User: How does this starting minibinder sit on its target, an FCP1 homology domain-containing protein from Eubacteriales?

Target: MYEHVKDKLAMFDLDGTLYDTRKVNFMAYQAALKGFGFSLDMDFFYKKCNGRHYKVFLPVIMGDSKDIDEVNRIKKELYPKYLSDALVNLPLFTIIKKLKEQYYTAVVTTASRKNCEDILKYFGHTELFDLIISGDDTKNKKPDPEGYIKCMDYFKIDPQDAIIFEDSPTGIEAAIKSKASVFTVIGYS

Starting design: MVTPDEDMDPDQAESVIRKNVEIVHIALEIVRLEQHGETQADRERLAELRARLTELEREVYERIARQ

Predicted starting complex, target first:
Amino acid sequence: MYEHVKDKLAMFDLDGTLYDTRKVNFMAYQAALKGFGFSLDMDFFYKKCNGRHYKVFLPVIMGDSKDIDEVNRIKKELYPKYLSDALVNLPLFTIIKKLKEQYYTAVVTTASRKNCEDILKYFGHTELFDLIISGDDTKNKKPDPEGYIKCMDYFKIDPQDAIIFEDSPTGIEAAIKSKASVFTVIGYS
Amino acid sequence: MVTPDEDMDPDQAESVIRKNVEIVHIALEIVRLEQHGETQADRERLAELRARLTELEREVYERIARQ
């Protein structure tokens, strides 16, 4: 099958851009941690954990426990149970539907591939994106531009023809370093 | 980017969405001209696009603020 060749690319961060996922992630981690005898405070999670890799914040909660990777595995399995707590950036999804006529579209996220796919499927948004670059697909996380550069390389699109939608300081830094244009999204983080 | 919420009138929300899409298109053209534009025509086009972008952003902000 021959696919349409496009000459522009729109890339979207997941957490805080497409959806407000803070509560979903909190609930999933809290439930996973409870099974190992640990509690998790919402204010602590939002201020010290959210947006960070689990290998950075779980040791703060669990110490040098051997169960850190297992807690994260269980969190990834529990995540879909809490998706009703996500807030959807509905206007941005309407914009994406219009942009798809002329732009390749992609999600570039530090989230796991599984949880990215979970939330996109839950809201029926999977078909809106031509590519997912997840935290599982990169060696270096934001503010490193690796994910955005990998995405542009995949489509063979130069930064001057690419735009990035981001909400966070670290994500915006990654976007600037990639040389693509960046739009800041507000209200979902 | 400033977007409508669910309480906005549907026709006004559609107008805001259309303007945001135009903003995206113009932003990329501005970047191309900033990086590669060399002629007086390029400078004049860039000035036109910057003015249009400013007006579009103002229009979107004002419609949302009226809610």

Reply: Its first helix lays Ile17, Val21, Val24 and Leu28 across a largely hydrophobic target surface that includes Ile95, Leu99, Tyr103, Ile163 and Phe183. Farther along, binder Arg32 and His36 meet target Asp161 and Gln160. In the binder's opening loop, Met1 makes a backbone hydrogen bond with target Thr184. All structures and binding effects here are computed estimates, unchecked by experiment.

User: With that as the current lead, what does valine 24 to methionine do?

Reply: It is expected to reduce affinity sharply. Val24 nestles among target Leu99, Tyr103, Ile163 and Phe183, while the mutant has no reliable docking position. The longer side chain probably overfills that space.

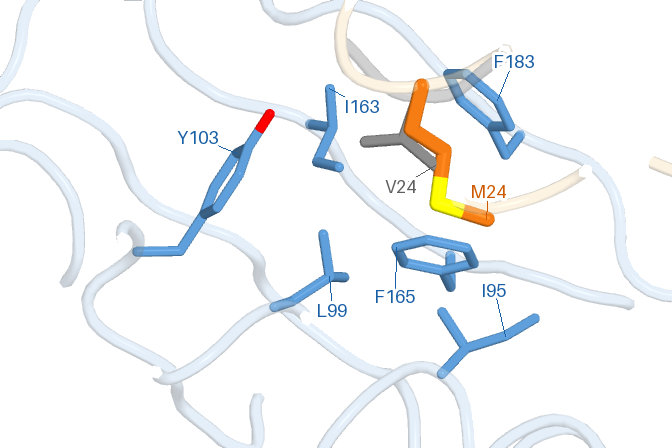
Valine 24 to methionine, with the old side chain gray, the new one orange, and target residues including Leu99, Tyr103 and Phe183 blue. The close-ups each come from a single predicted structure, whose polar contacts are dashed; only those that persist from model to model count as bonds in the text.

User: What about proline 4 to valine, asparagine 20 to alanine, glutamine 35 to valine and threonine 39 to serine?

Reply: This step is expected to reduce affinity. Pro4 and Asn20 normally touch target Pro91 and Ile95, respectively. The variant cannot be placed with confidence, leaving the cause unclear.

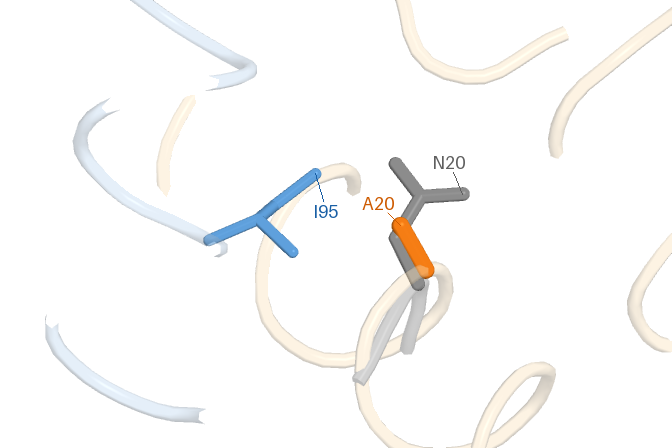
Asparagine 20 to alanine beside target Ile95.

User: And isoleucine 17 to valine, isoleucine 23 to phenylalanine, histidine 25 to leucine and valine 31 to leucine?

Reply: Together they are expected to reduce affinity greatly, and no dependable complex emerges. Shortening Ile17 may loosen packing around target Ile95, and leucine cannot replace His25's hydrogen bond to target Tyr103.

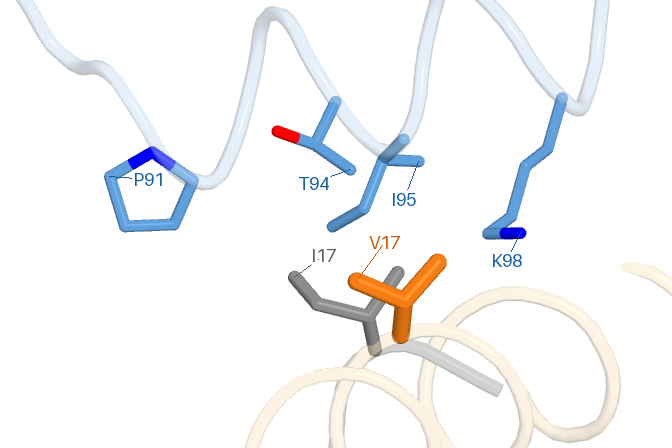
Isoleucine 17 to valine, overlaid on the earlier pose, near target Pro91, Thr94, Ile95 and Lys98.

User: How about asparagine 20 to methionine with leucine 28 to tryptophan?

Reply: A large reduction in affinity is expected. Leu28 fits between target Lys8, Tyr103 and residues 161 to 163. Tryptophan may be too bulky there, though the variant's placement is uncertain and either mutation could contribute.

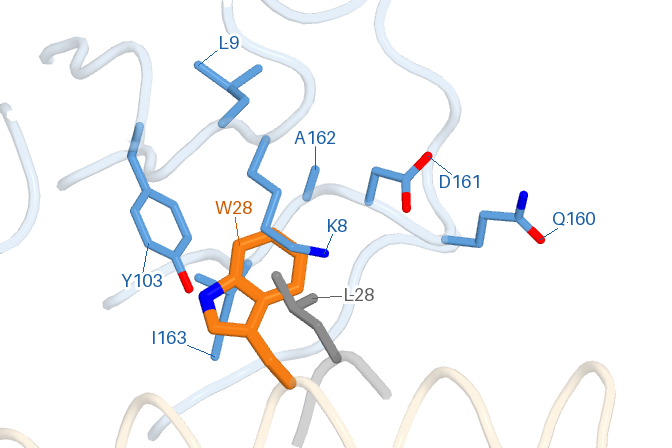
Leucine 28 to tryptophan among target Lys8, Tyr103 and Ile163.

User: What follows from threonine 3 to arginine, proline 4 to valine, asparagine 20 to isoleucine and histidine 25 to aspartate?

Reply: Affinity is expected to stay about the same, so the current lead stands. Asp25 keeps the hydrogen bond to target Tyr103 and adds a salt bridge to target Lys8, while Ile20 reaches target Phe183. Losses may offset this: position 3 leaves target Pro91, and Met1 trades target Phe165 and Phe183 for Ile186.

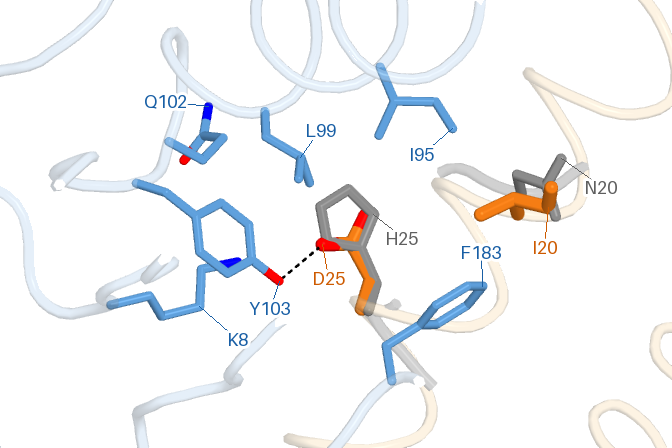
Histidine 25 to aspartate and asparagine 20 to isoleucine, with target Lys8, Ile95, Tyr103 and Phe183.

User: And threonine 3 to phenylalanine?

Reply: This mutation is expected to enhance affinity greatly. Threonine touches only target Pro91, whereas phenylalanine also reaches Leu92, Ile95 and Val185. Covering that hydrophobic patch with a ring plausibly anchors the binder's loop. This becomes the current lead.

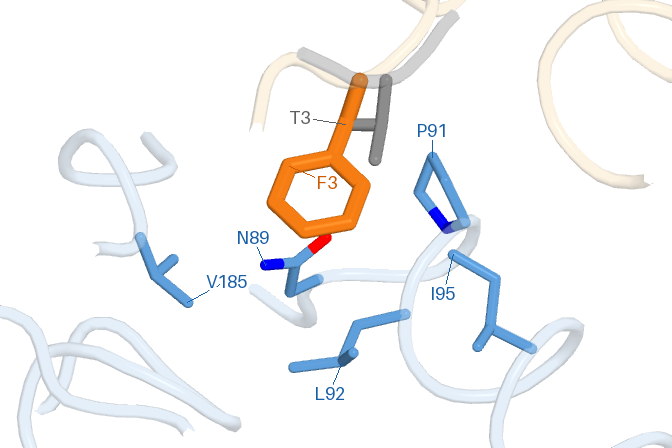
Threonine 3 to phenylalanine beside target Pro91, Leu92, Ile95 and Val185.

User: What about phenylalanine 3 to arginine, proline 4 to valine, proline 10 to phenylalanine and histidine 25 to aspartate?

Reply: The combination is expected to reduce affinity severely. No trustworthy bound arrangement appears. Charged arginine seems a poor substitute on Phe3's hydrophobic patch, although its effect is not isolated.

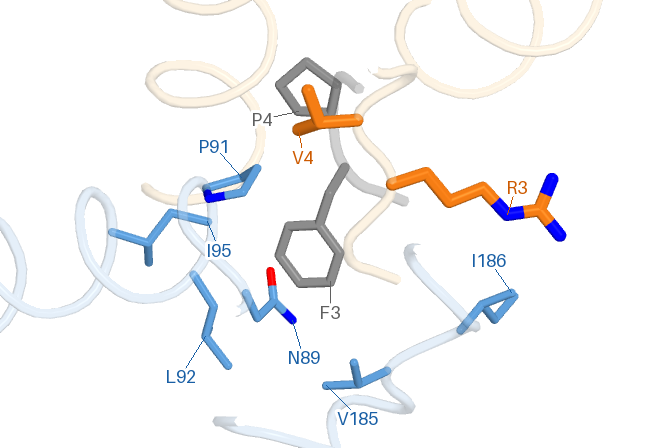
Phenylalanine 3 to arginine and proline 4 to valine, near target Pro91, Leu92 and Val185.

User: How do alanine 27 to threonine and valine 31 to alanine fare?

Reply: The pair is expected to enhance affinity, and both join the current lead. Thr27 keeps target Phe183 and adds Ile163, while Ala31 still touches target Gln160. Binder Arg32 also gains a salt bridge and a hydrogen bond with target Asp7. The helix may settle more snugly, through either mutation or both.

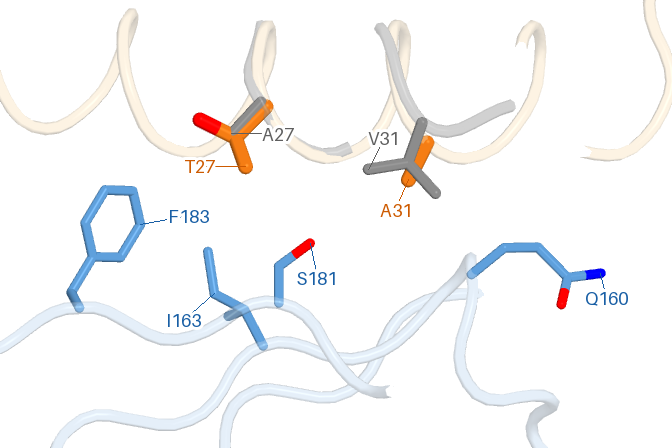
Alanine 27 to threonine and valine 31 to alanine, with target Gln160, Ile163 and Phe183.

User: And phenylalanine 3 to arginine, methionine 8 to lysine, histidine 25 to aspartate and arginine 32 to lysine?

Reply: Reduced affinity is expected. Arg3 only grazes target Pro91, and Lys32 keeps the salt bridge to target Asp161 but loses Asp7. Those losses apparently outweigh Asp25's new pairing with target Lys8. Binder position 8 makes no lasting contact either way.

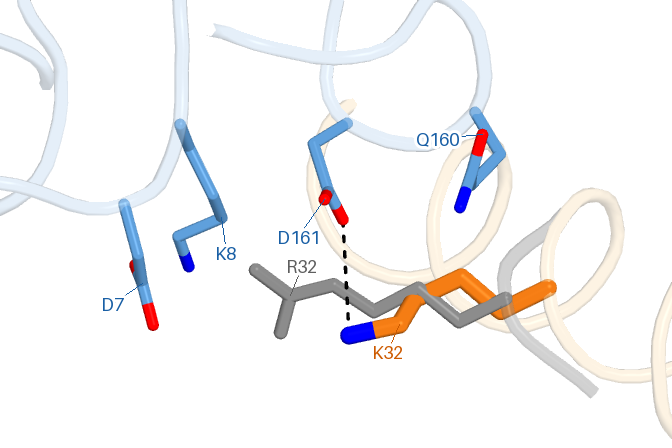
Arginine 32 to lysine near target Asp7, Lys8, Gln160 and Asp161.

User: What of proline 4 to methionine, asparagine 20 to methionine, valine 24 to tyrosine and alanine 31 to aspartate?

Reply: This step is expected to reduce affinity sharply, with no convincing docked structure. Tyrosine may crowd Val24's hydrophobic pocket, echoing methionine there, but the other mutations could share the blame.

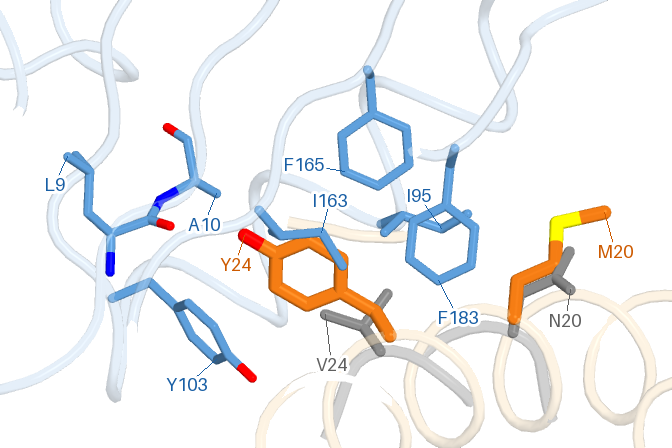
Valine 24 to tyrosine and asparagine 20 to methionine, overlaid on the earlier pose, near target Ile95, Tyr103 and Phe183.

User: How about glutamate 14 to aspartate, isoleucine 17 to leucine, alanine 31 to isoleucine and arginine 32 to glycine?

Reply: They are expected to reduce affinity greatly. Asp14 retains a salt bridge to target Lys98, Leu17 shifts from that lysine to target Ile95, and Ile31 still meets target Gln160. Gly32 is the likeliest cause, since it loses the bridges to target Asp7 and Asp161 and may destabilize the helix.

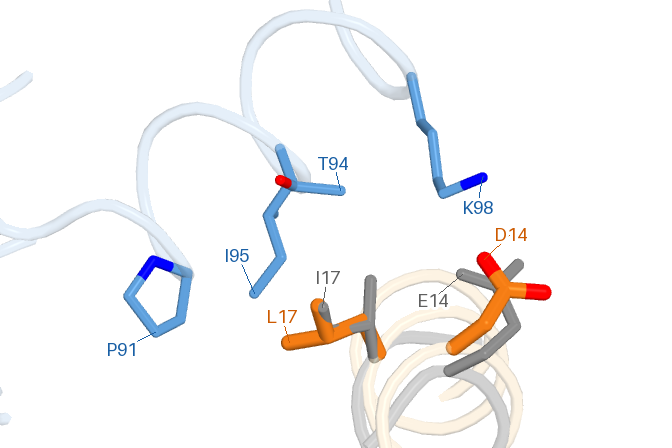
Isoleucine 17 to leucine and glutamate 14 to aspartate, with target Pro91, Thr94, Ile95 and Lys98.

User: And aspartate 9 to glutamate, histidine 25 to aspartate, histidine 36 to tyrosine and leucine 46 to glutamate?

Reply: That set is expected to reduce affinity, for reasons the contacts do not make clear. Asp25 and Tyr36 preserve the hydrogen bonds to target Tyr103 and Gln160, though Arg32 loses some packing against target Asp161. Binder positions 9 and 46 lie off the interface, where Glu46 might disturb the fold.

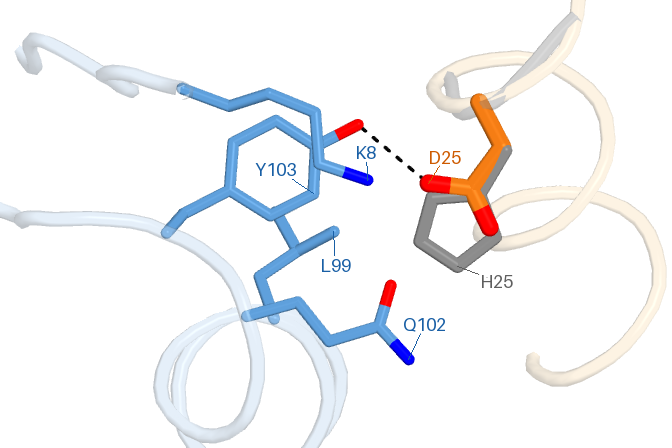
Histidine 25 to aspartate near target Lys8 and Tyr103.

User: What about glutamine 12 to aspartate, arginine 18 to aspartate, glutamine 35 to valine and arginine 63 to isoleucine?

Reply: These are expected to enhance affinity, and all four enter the current lead. Arg18 has no stable contact, whereas Asp18 pairs with target Lys98, displacing binder Glu14. Val35 keeps contact with target Gln160, and positions 12 and 63 stay off the target. Reversing the charge near that lysine may help, but no mutation is tested alone.

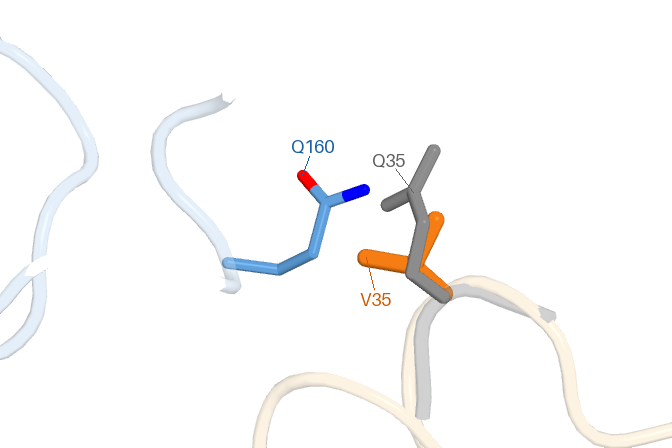
Glutamine 35 to valine beside target Gln160.

User: And histidine 25 to leucine with valine 35 to serine?

Reply: A reduction in affinity is expected. Ser35 still touches target Gln160, and Leu25 rests against target Tyr103 but cannot hydrogen-bond to it, suggesting that this polar link matters.

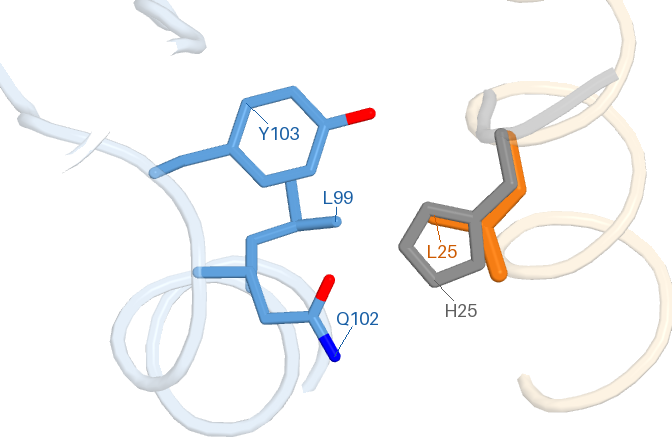
Histidine 25 to leucine near target Leu99, Gln102 and Tyr103.

User: What does valine 21 to tryptophan do?

Reply: It is expected to reduce affinity. Position 21 keeps target Lys98 but swaps Ile95 for Leu99, while binder Val24 loses target Leu99 and Tyr103. The large ring seems to pry its neighbors away.

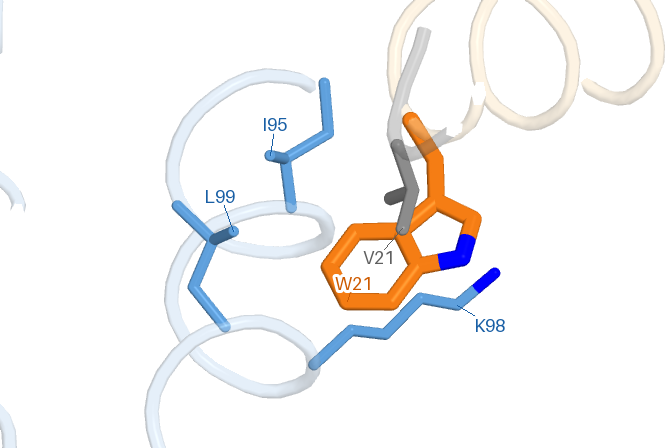
Valine 21 to tryptophan among target Ile95, Lys98 and Leu99.

User: How about phenylalanine 3 to threonine, isoleucine 17 to histidine, asparagine 20 to methionine and histidine 25 to leucine?

Reply: Greatly reduced affinity is expected, and the binding geometry is unresolved. Giving up Phe3's ring, Ile17's hydrophobic side chain and His25's hydrogen bond probably weakens several footholds at once.

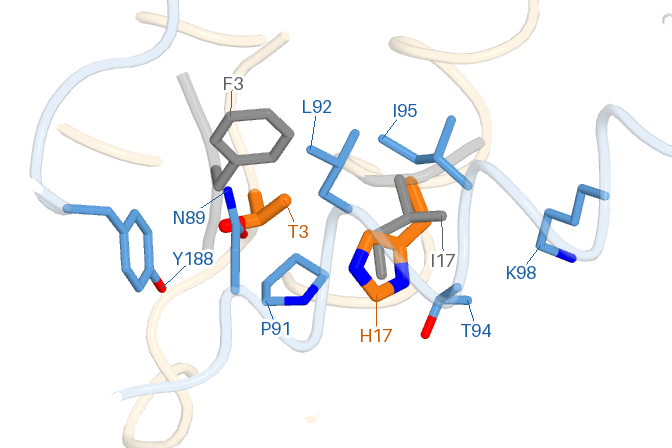
Phenylalanine 3 to threonine and isoleucine 17 to histidine, overlaid on the earlier pose, near target Pro91, Ile95 and Lys98.

User: And aspartate 9 to lysine?

Reply: Affinity is expected to be essentially unchanged. Neither side chain engages the target from this loop position, and the current lead keeps Asp9.

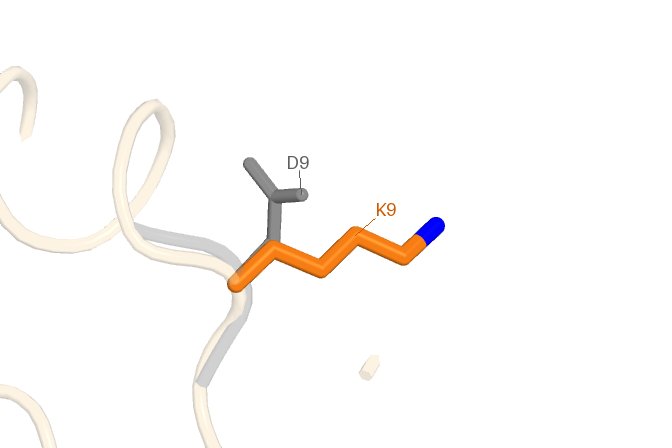
Aspartate 9 to lysine, with no target residue close enough to draw.

User: Which design ranks highest overall?

Reply: The one carrying Phe3, Asp12, Asp18, Thr27, Ala31, Val35 and Ile63, a combination expected to enhance affinity greatly over the start.

Its sequence: MVFPDEDMDPDDAESVIDKNVEIVHITLEIARLEVHGETQADRERLAELRARLTELEREVYEIIARQ

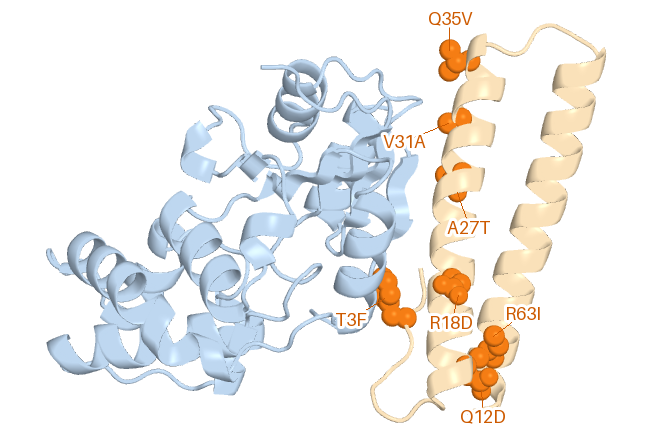
The whole complex, with the target pale blue, the binder pale orange, and side chains that differ from the start as orange spheres.

User: What does this target want from a binder?

Reply: The predictions favor a hydrophobic ring at binder position 3, covering target Pro91, Leu92, Ile95 and Val185, and compact valines at 21 and 24. Single mutations support those choices.

Evidence from combined mutations is less direct. It favors aliphatic side chains at binder positions 17 and 28, small residues at 27 and 31, and a hydrogen-bonding partner for target Tyr103 at 25. At the edges, it favors an acid at 18 facing target Lys98, and arginine at 32 bridging target Asp7 and Asp161.

The predictions argue against extra bulk at binder positions 21 and 24, and probably 28, and against giving up the ring at 3 or the polar links at 25 and 32.